Side-chain changes in an antibody Fv against a glutaredoxin domain protein

The target was a glutaredoxin domain-containing protein from Negativicutes: MKKITVLYMDGCPYCRNAARAMDELEKAYSAYEAVPVEWIEETREGEKAQAFAKEYYYVPSMFVDGAKLYEAKPGESYEECKRCVEAVFQAAVD

The starting Fv, with its heavy chain (HC) and light chain (LC) each numbered sequentially, was: VH: QVQLQESGPGLVKPSETLSLTCTVSGFPIKKFVLHWVRQAPGKGLEWLGVILSNGNTYYNTPFTSRLTISVDTSKNQFSLKLSSVTAADTAVYYCARVGFFTIAHWGQGTLVTVSS VL: EIVLTQSPDFQSVTPKEKVTITCRASQSVGLFLHWYQQKPDQSPKLLIKHATKLESGIPSRFSGSGSGTDFTLTINSLEAEDAATYYCQQSETEISTFGQGTKLEIK

The predicted pose of the binder on its target:
């Protein structure tokens, strides 16, 4: 299984929604709970975030094997977020 | 490595404005999320408000008319102003920053006494 | 406003006992419930984040459980240094609240 890398900011409601979606999915499916997830706060951890800086604009953005699989967009709903996050988990377990 | 230091007057007269700063060292405060929390002597923790990385503020309801939280990025400082203070505002005041959606790093606190 | 109610308010405890503190939220906070320890004349210290995740450097005798509205902090085999006041805190939105606190004293 592959690692999910999440670029985020602490003050971001979309990032909070993504964290909530991951928790719900992990509790529903043990295979997702086993997936390693790294959260990189783009301002506090700028050196780590620099490796991804040209690959995303909005947070949260989620990467598996260097490929961006999800990037939040303004106005997205929680349900839309959760669907996208599940697709990221599915890619990580494949 | 991130250090938070509250500073301000130890004594404030009733009806005046309490003014505190939180100086951040060891990390630039751009897009920082910072909370203010206070604790009256012998009492529990009381959340006052937050300033988000975009500059938006949210205040605890009883304080919305009296509380201002602000940031000066050139000085790496956050500020709290509480107007029209009474003895009920006597407390230790903490600044604290967020890490992974939690209040993770607290300053040491500064006691402010409101007394004539 | 999300109100957090802790139980008990106070407990006198013996070393090596298992201690359980509860926090009930007036509406769901999902995973965004956190636990803090505060010793006299000290700043609060984060113990448990996101209901169940132990903060780095915190002894493994501390654990958290629950989700939604009902949460528990557990201290397995209490040590004398664990005498302190414990708070839950929610961060479901930008507006936060603390529970009223639970004071543990050693018999």
């Amino acid at each position: 299984m592959k690692k999910i890398t999440v670029l985020y900011m602490d003050g971001c409601p979309y990032c909070r929604n993504a964290a909530r979606a991951m928790d719900e999915l992990e509790k529903a499916y043990s295979a997702y709970e086993a997936v390693p997830v790294e959260w990189i706060e783009e301002t506090r951890e700028g050196e780590k975030a620099q490796a991804f800086a040209k690959e995303y604009y909005y947070v949260p953005s989620m990467f598996v094997d260097g490929a961006k699989l999800y990037e939040a967009k303004p106005g997205e709903s929680y349900e839309e977020c959760k669907r996208c996050v599940e697709a990221v988990f599915q890619a990580a377990v494949d | 490595q991130v250090q938070l230091q509250e500073s301000g007057p130890g004594l404030v007269k009733p009806s005046e404005t309490l003014s505190l700063t939180c100086t951040v060292s060891g990390f630039p405060i751009k897009k920082f999320v910072l909370h203010w929390v206070r604790q009256a002597p012998g009492k529990g923790l009381e959340w006052l408000g937050v300033i988000l990385s975009n500059g938006n503020t949210y205040y605890n309801t009883p304080f919305t008319s009296r509380l201002t939280i602000s940031v000066d990025t050139s000085k790496n400082q956050f500020s709290l102003k509480l107007s029209s203070v009474t003895a009920a505002d006597t407390a230790v005041y903490y600044c604290a920053r967020v890490g992974f959606f939690t209040i993770a790093h607290w300053g040491q606190g500064t006691l402010v006494t409101v007394s004539s | 406003e999300i109100v957090l109610t802790q139980s008990p308010d106070f407990q006198s405890v013996t070393p090596k006992e298992k201690v359980t503190i509860t926090c009930r939220a007036s509406q769901s906070v999902g995973l965004f419930l956190h636990w803090y320890q505060q010793k006299p004349d000290q700043s609060p210290k984060l113990l448990i984040k996101h209901a169940t995740k132990l903060e780095s450097g915190i002894p493994s005798r501390f654990s958290g459980s629950g989700s939604g509205t009902d949460f528990t902090l557990t201290i397995n085999s209490l040590e004398a240094e664990d005498a302190a006041t414990y708070y839950c805190q929610q961060s479901e939105t930008e507006i936060s609240t603390f529970g009223q606190g639970t004071k543990l004293e050693i018999k």

All structures here were modeled, and the effects on binding are estimates drawn from those models that no experiment has tested.

The first design, LC F32I, was predicted to bind far worse than its parent, the starting Fv. In the parent, this CDR-L1 phenylalanine lay against target R16 and R20. A flat ring suits arginine, and the smaller, branched isoleucine probably could not offer the same surface. The variant had no reliable placement on the target, so its contacts were unknown.

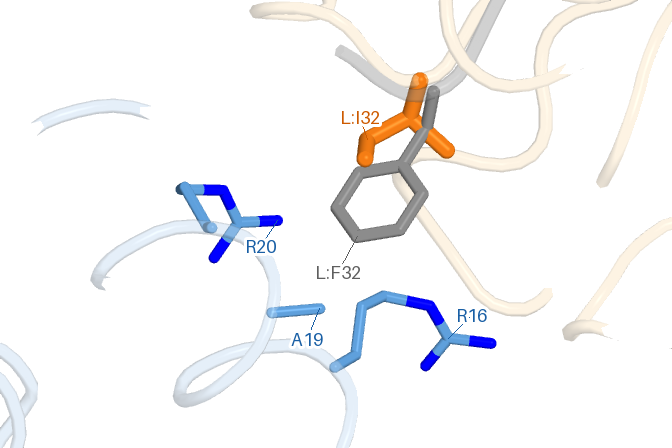
LC F32I laid onto the parent's pose, with the old side chain in gray, the new one in orange and target R16, A19 and R20 in blue. Each close-up shows one of several predicted models, with close polar atoms joined by dashes; only those that persist from model to model count as bonds in the text.

LC E94Q, in CDR-L3, was predicted to be deleterious. The glutamate had formed a salt bridge with target R16, and glutamine keeps its length while dropping its charge. An amide at that reach may have offered too little in exchange, though the modeled complex was too uncertain to show it.

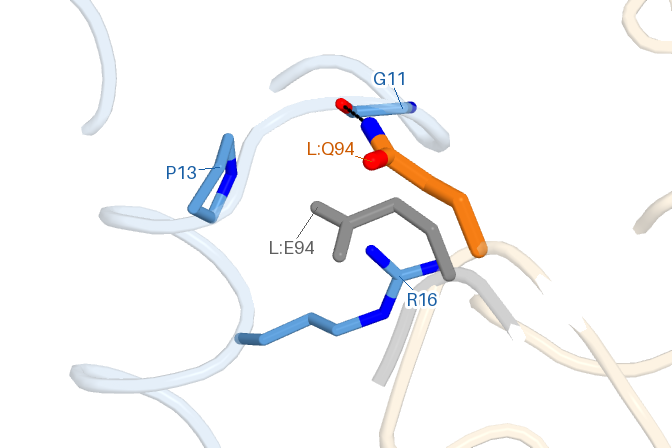
LC E94Q with target G11, P13 and R16.

The change LC F32L was predicted to destabilize the complex greatly. Leucine is hydrophobic but has no aromatic face to lay against target R16 and R20, and no dependable binding mode emerged. Together with the isoleucine result, this suggested that hydrophobicity alone was not enough here.

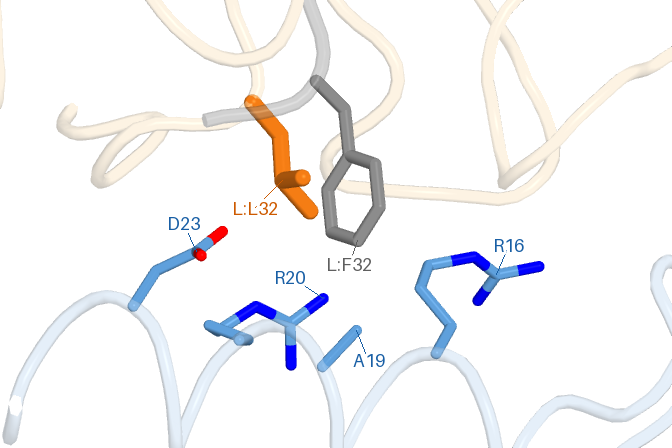
LC F32L beside target R16, A19, R20 and D23.

In CDR-H3, HC F101R was predicted to be very harmful. The phenylalanine had nestled among target Y8, D10, C15, R16 and A19, with a backbone hydrogen bond to D10. The variant could not be positioned with confidence. Plausibly, arginine both lost the ring's packing and brought a positive charge close to target R16.

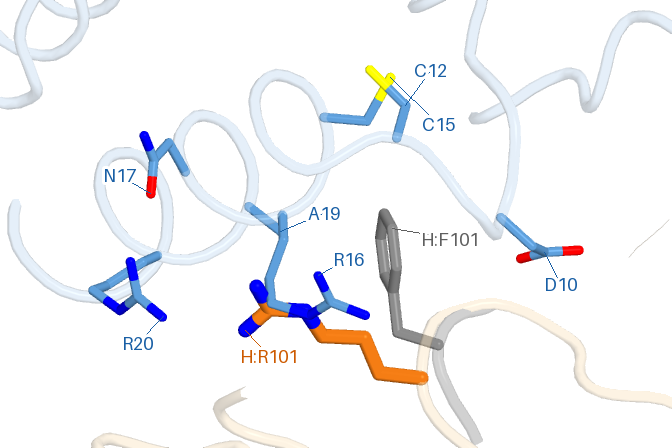
HC F101R laid onto the parent's pose, among target residues including D10, C15, R16 and A19.

HC K30S was predicted to be neutral and was not kept. Neither lysine nor serine made a lasting contact with the target from this CDR-H1 position, which likely explains the tolerance. A backbone hydrogen bond appeared between HC F100 and target Y8, without evident benefit.

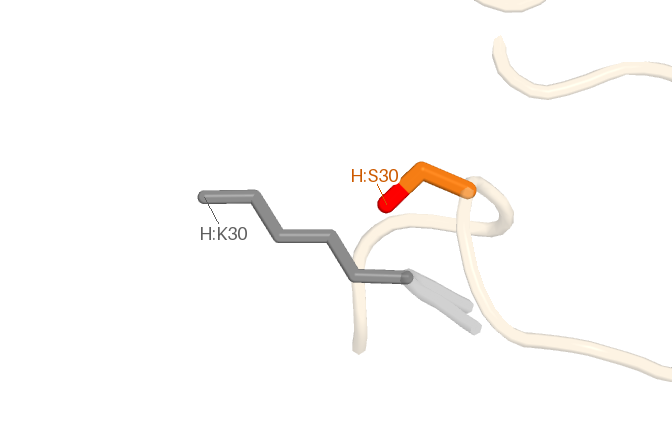
HC K30S, with no target residue near enough to be drawn.

With LC E92L, the Fv was predicted to bind much worse. This CDR-L3 glutamate had made a salt bridge with target R20, which leucine cannot do. The model settled on no trustworthy arrangement, but leaving that arginine without its acidic partner is a reasonable explanation.

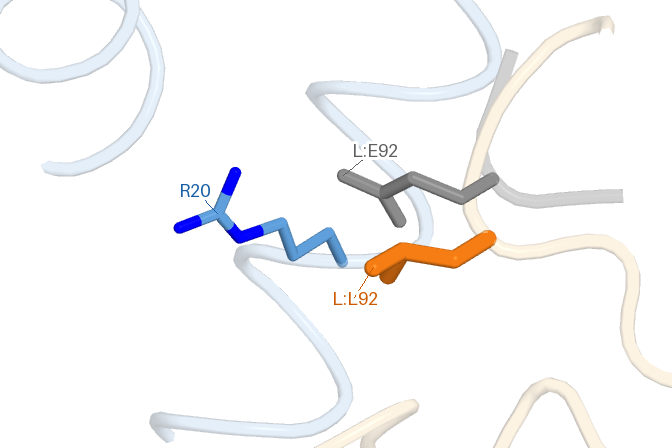
LC E92L and target R20.

The next design carried HC F27T and was predicted to be harmless, though no better, so the parent stayed. The CDR-H1 ring had rested on target R44, whereas threonine made no consistent contact. HC F100 again gained a backbone hydrogen bond to target Y8. Either the ring contributed little or the new bond offset its loss.

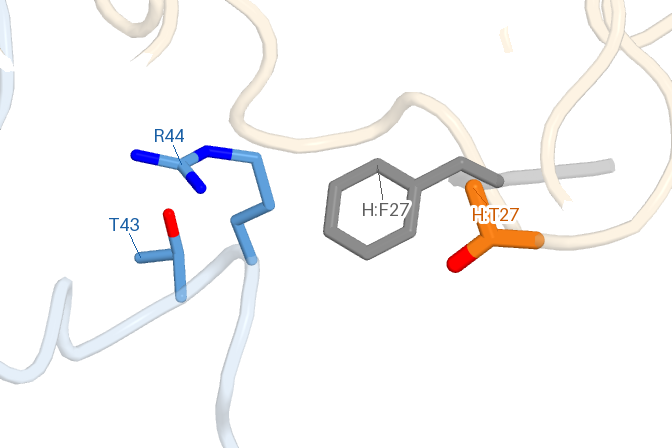
HC F27T near target T43 and R44.

LC F32Y was predicted to be strongly deleterious. Tyrosine preserves the ring that met target R16 and R20 and adds only a hydroxyl, yet no credible complex resulted. The site may have had little room for an extra polar group.

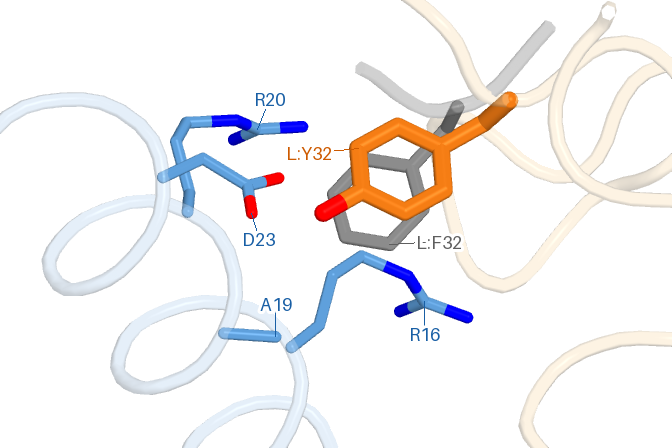
LC F32Y with target R16, A19, R20 and D23.

LC E94N was predicted to be beneficial, and this design became the parent. The salt bridge to target R16 gave way to a hydrogen bond with the same arginine, while the asparagine also sat against target G11 and hydrogen bonded to its backbone. Asparagine is one methylene shorter than the glutamine tried earlier, so the contrast suggests that an amide could repay the lost charge when held at the right distance.

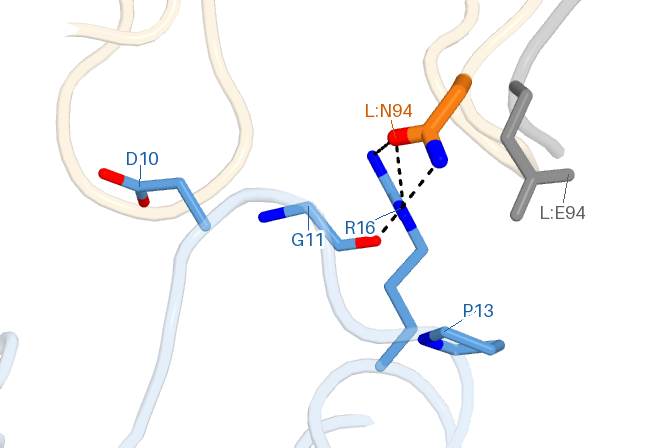
LC E94N beside target D10, G11, P13 and R16.

On the new parent, HC V33N was predicted to destabilize the complex severely. The CDR-H1 valine had only grazed target D10, and the variant's placement was uncertain. So light a contact does not explain the size of the loss, although valine may have helped shape the neighboring loops.

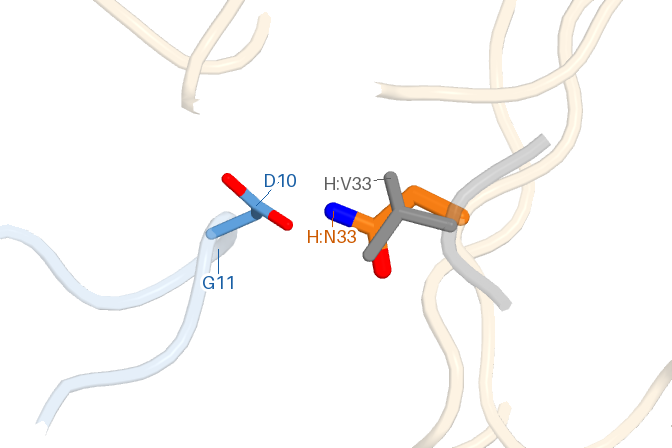
HC V33N near target D10 and G11.

The design bearing HC K31H was predicted to bind worse. Both lysine and histidine leaned on target T43 from CDR-H1, and HC F101 even picked up a contact with target W39. The contacts did not account for the outcome, a reminder that gaining one need not improve a design.

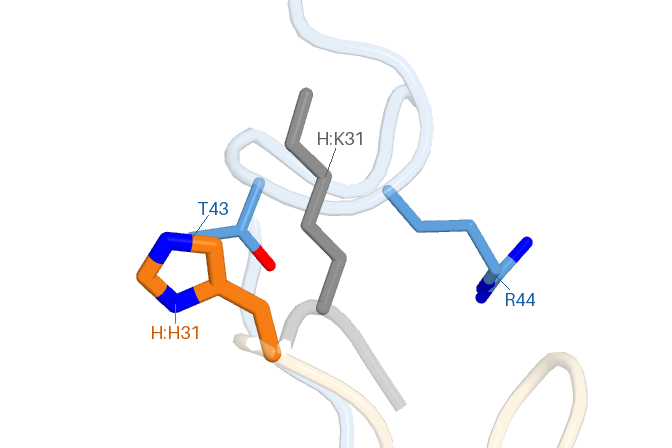
HC K31H with target T43 and R44.

In CDR-L3, LC T93D was predicted to be harmful. Like the threonine, the aspartate merely brushed target R16 and formed no salt bridge. Next door, LC N94 lost both its packing against target G11 and its hydrogen bond to that backbone. The added acid seems to have disturbed a useful neighbor while gaining nothing itself.

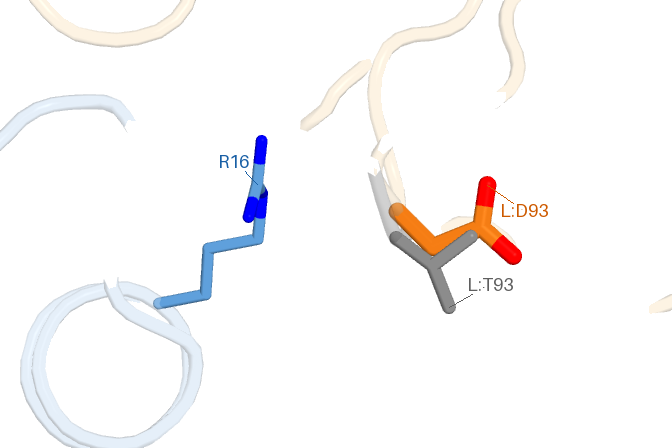
LC T93D and target R16.

HC G99D was predicted to stabilize the complex greatly and was carried forward alongside LC E94N. The CDR-H3 glycine had scarcely reached target D10 and R44, whereas aspartate formed a salt bridge with R44. In the starting Fv, that target arginine lay close to the like-charged HC R97, so the acid may also have eased a repulsion.

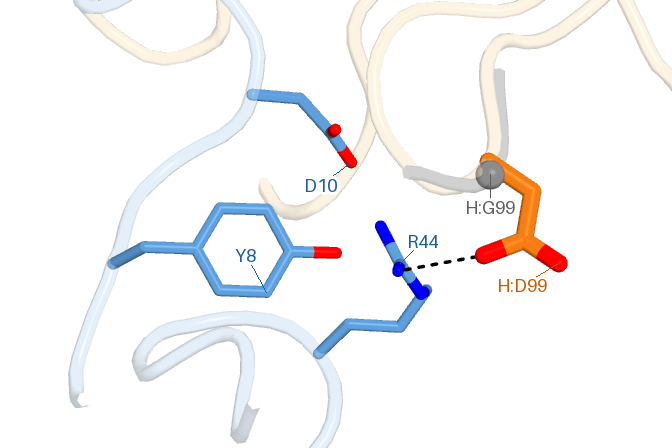
HC G99D among target Y8, D10 and R44.

LC G30S, in CDR-L1, was predicted to be helpful and joined the parent as well. Glycine had made no persistent contact, but serine settled against target R20, while LC F32 gave up its own contact with that residue. The exchange was apparently favorable, perhaps because a small side chain could support the arginine without displacing it from LC E92.

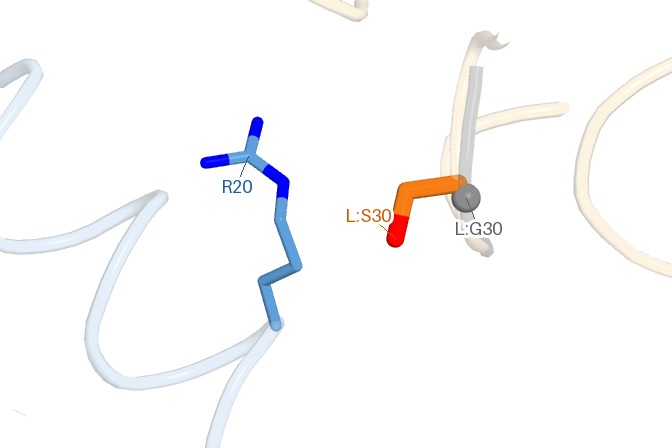
LC G30S beside target R20.

At the same position, LC S30Q was predicted to be deleterious. Glutamine still lay against target R20 and added a hydrogen bond to it, but the salt bridge between LC E92 and that arginine disappeared. The longer side chain probably drew the arginine away from a more valuable partner, in line with the LC E92L result.

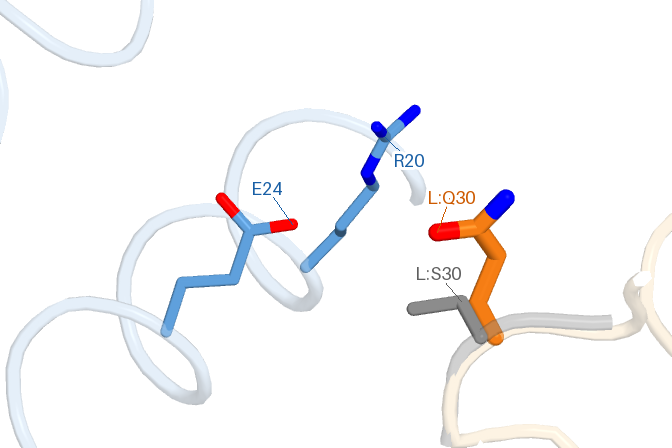
LC S30Q with target R20 and E24.

Worse binding was predicted for HC V98Y. The tyrosine kept the CDR-H3 valine's contact with target D10 and added a hydrogen bond to target R16, which also gained a backbone hydrogen bond from LC E92. These additions leave the decline unexplained, though fitting a much larger side chain may have carried a cost.

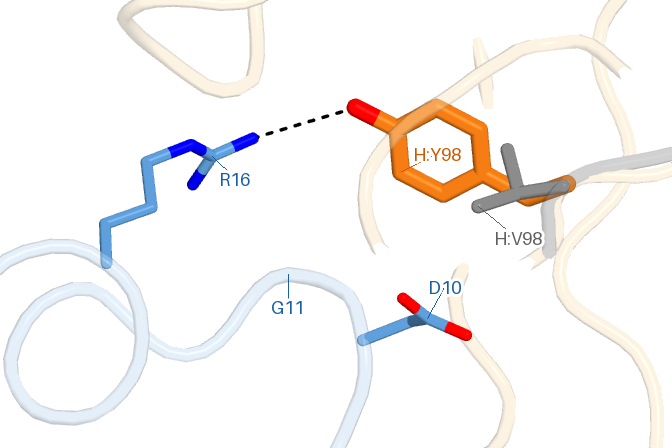
HC V98Y near target D10, G11 and R16.

HC D99F was predicted to destabilize the complex. Phenylalanine rested against target R44 in place of the salt bridge, and HC F32 lost its contact with that arginine. This position appeared to be better served by a complementary charge than by a large hydrophobic surface.

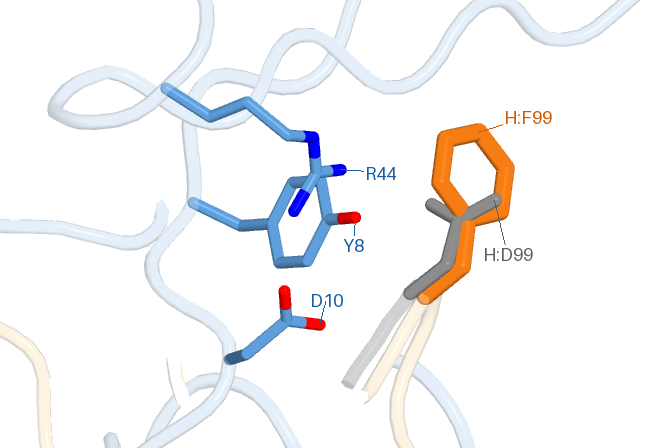
HC D99F with target Y8, D10 and R44.

LC F32Y, now made on the updated parent, was again predicted to be very harmful. This time the contacts could be read: the ring stayed against target R16 and the tyrosine hydrogen bonded to its backbone, but LC E92 lost its salt bridge with target R20. Accommodating the hydroxyl may have shifted the local geometry enough to break that pair.

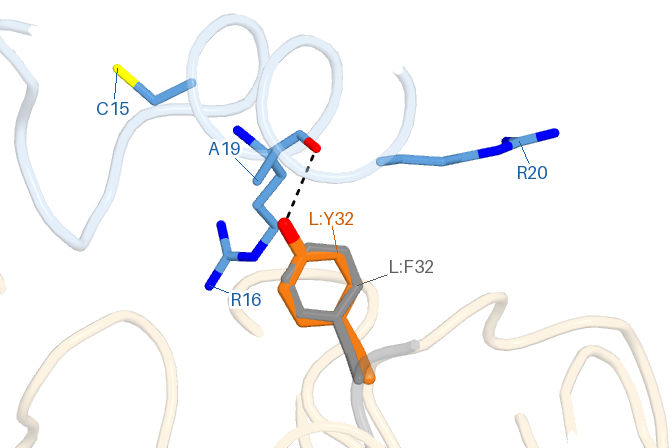
LC F32Y beside target C15, R16, A19 and R20.

The best design overall combined HC G99D with LC G30S/E94N. It was predicted to bind far better than the starting Fv, and its interface was modeled with confidence.

Its sequence was: VH: QVQLQESGPGLVKPSETLSLTCTVSGFPIKKFVLHWVRQAPGKGLEWLGVILSNGNTYYNTPFTSRLTISVDTSKNQFSLKLSSVTAADTAVYYCARVDFFTIAHWGQGTLVTVSS VL: EIVLTQSPDFQSVTPKEKVTITCRASQSVSLFLHWYQQKPDQSPKLLIKHATKLESGIPSRFSGSGSGTDFTLTINSLEAEDAATYYCQQSETNISTFGQGTKLEIK

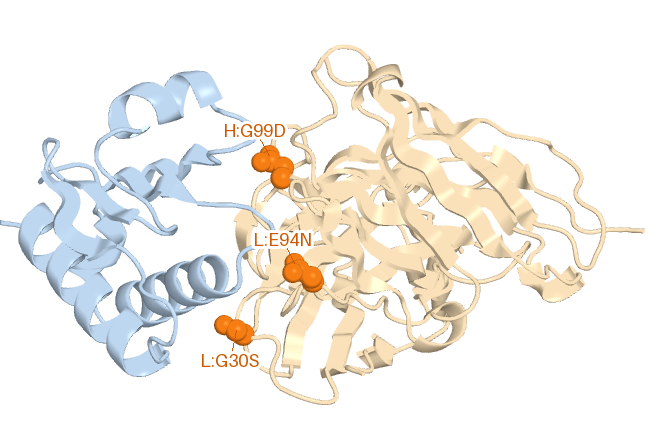
The whole final complex, with the target in pale blue, the Fv in pale orange and the side chains changed by HC G99D and LC G30S/E94N as orange spheres.

Taken together, the predictions favored a suitable partner for each of the target arginines R16, R20 and R44. Target R44 was best met by aspartate at HC 99. Target R20 called for glutamate at LC 92, with a small serine alongside at LC 30. Target R16 was suited by phenylalanine at LC 32 and by the short amide of asparagine at LC 94, which also reached the backbone of target G11. In CDR-H3, the predictions favored keeping the ring of HC F101 against target Y8, D10, C15 and R16. Its neighbor HC F100 lay on target Y8 and W39 but was never varied.

The predictions disfavored aliphatic residues or tyrosine at LC 32, arginine at HC 101, and changes that gained a hydrogen bond at the expense of the salt bridge to target R20. They also argued for keeping HC K31, HC V33, HC V98 and LC T93 over the replacements tried, while HC 27 and HC 30 each tolerated a small polar residue. Against this target, they favored short polar side chains that added a contact while leaving the key neighboring interactions in place.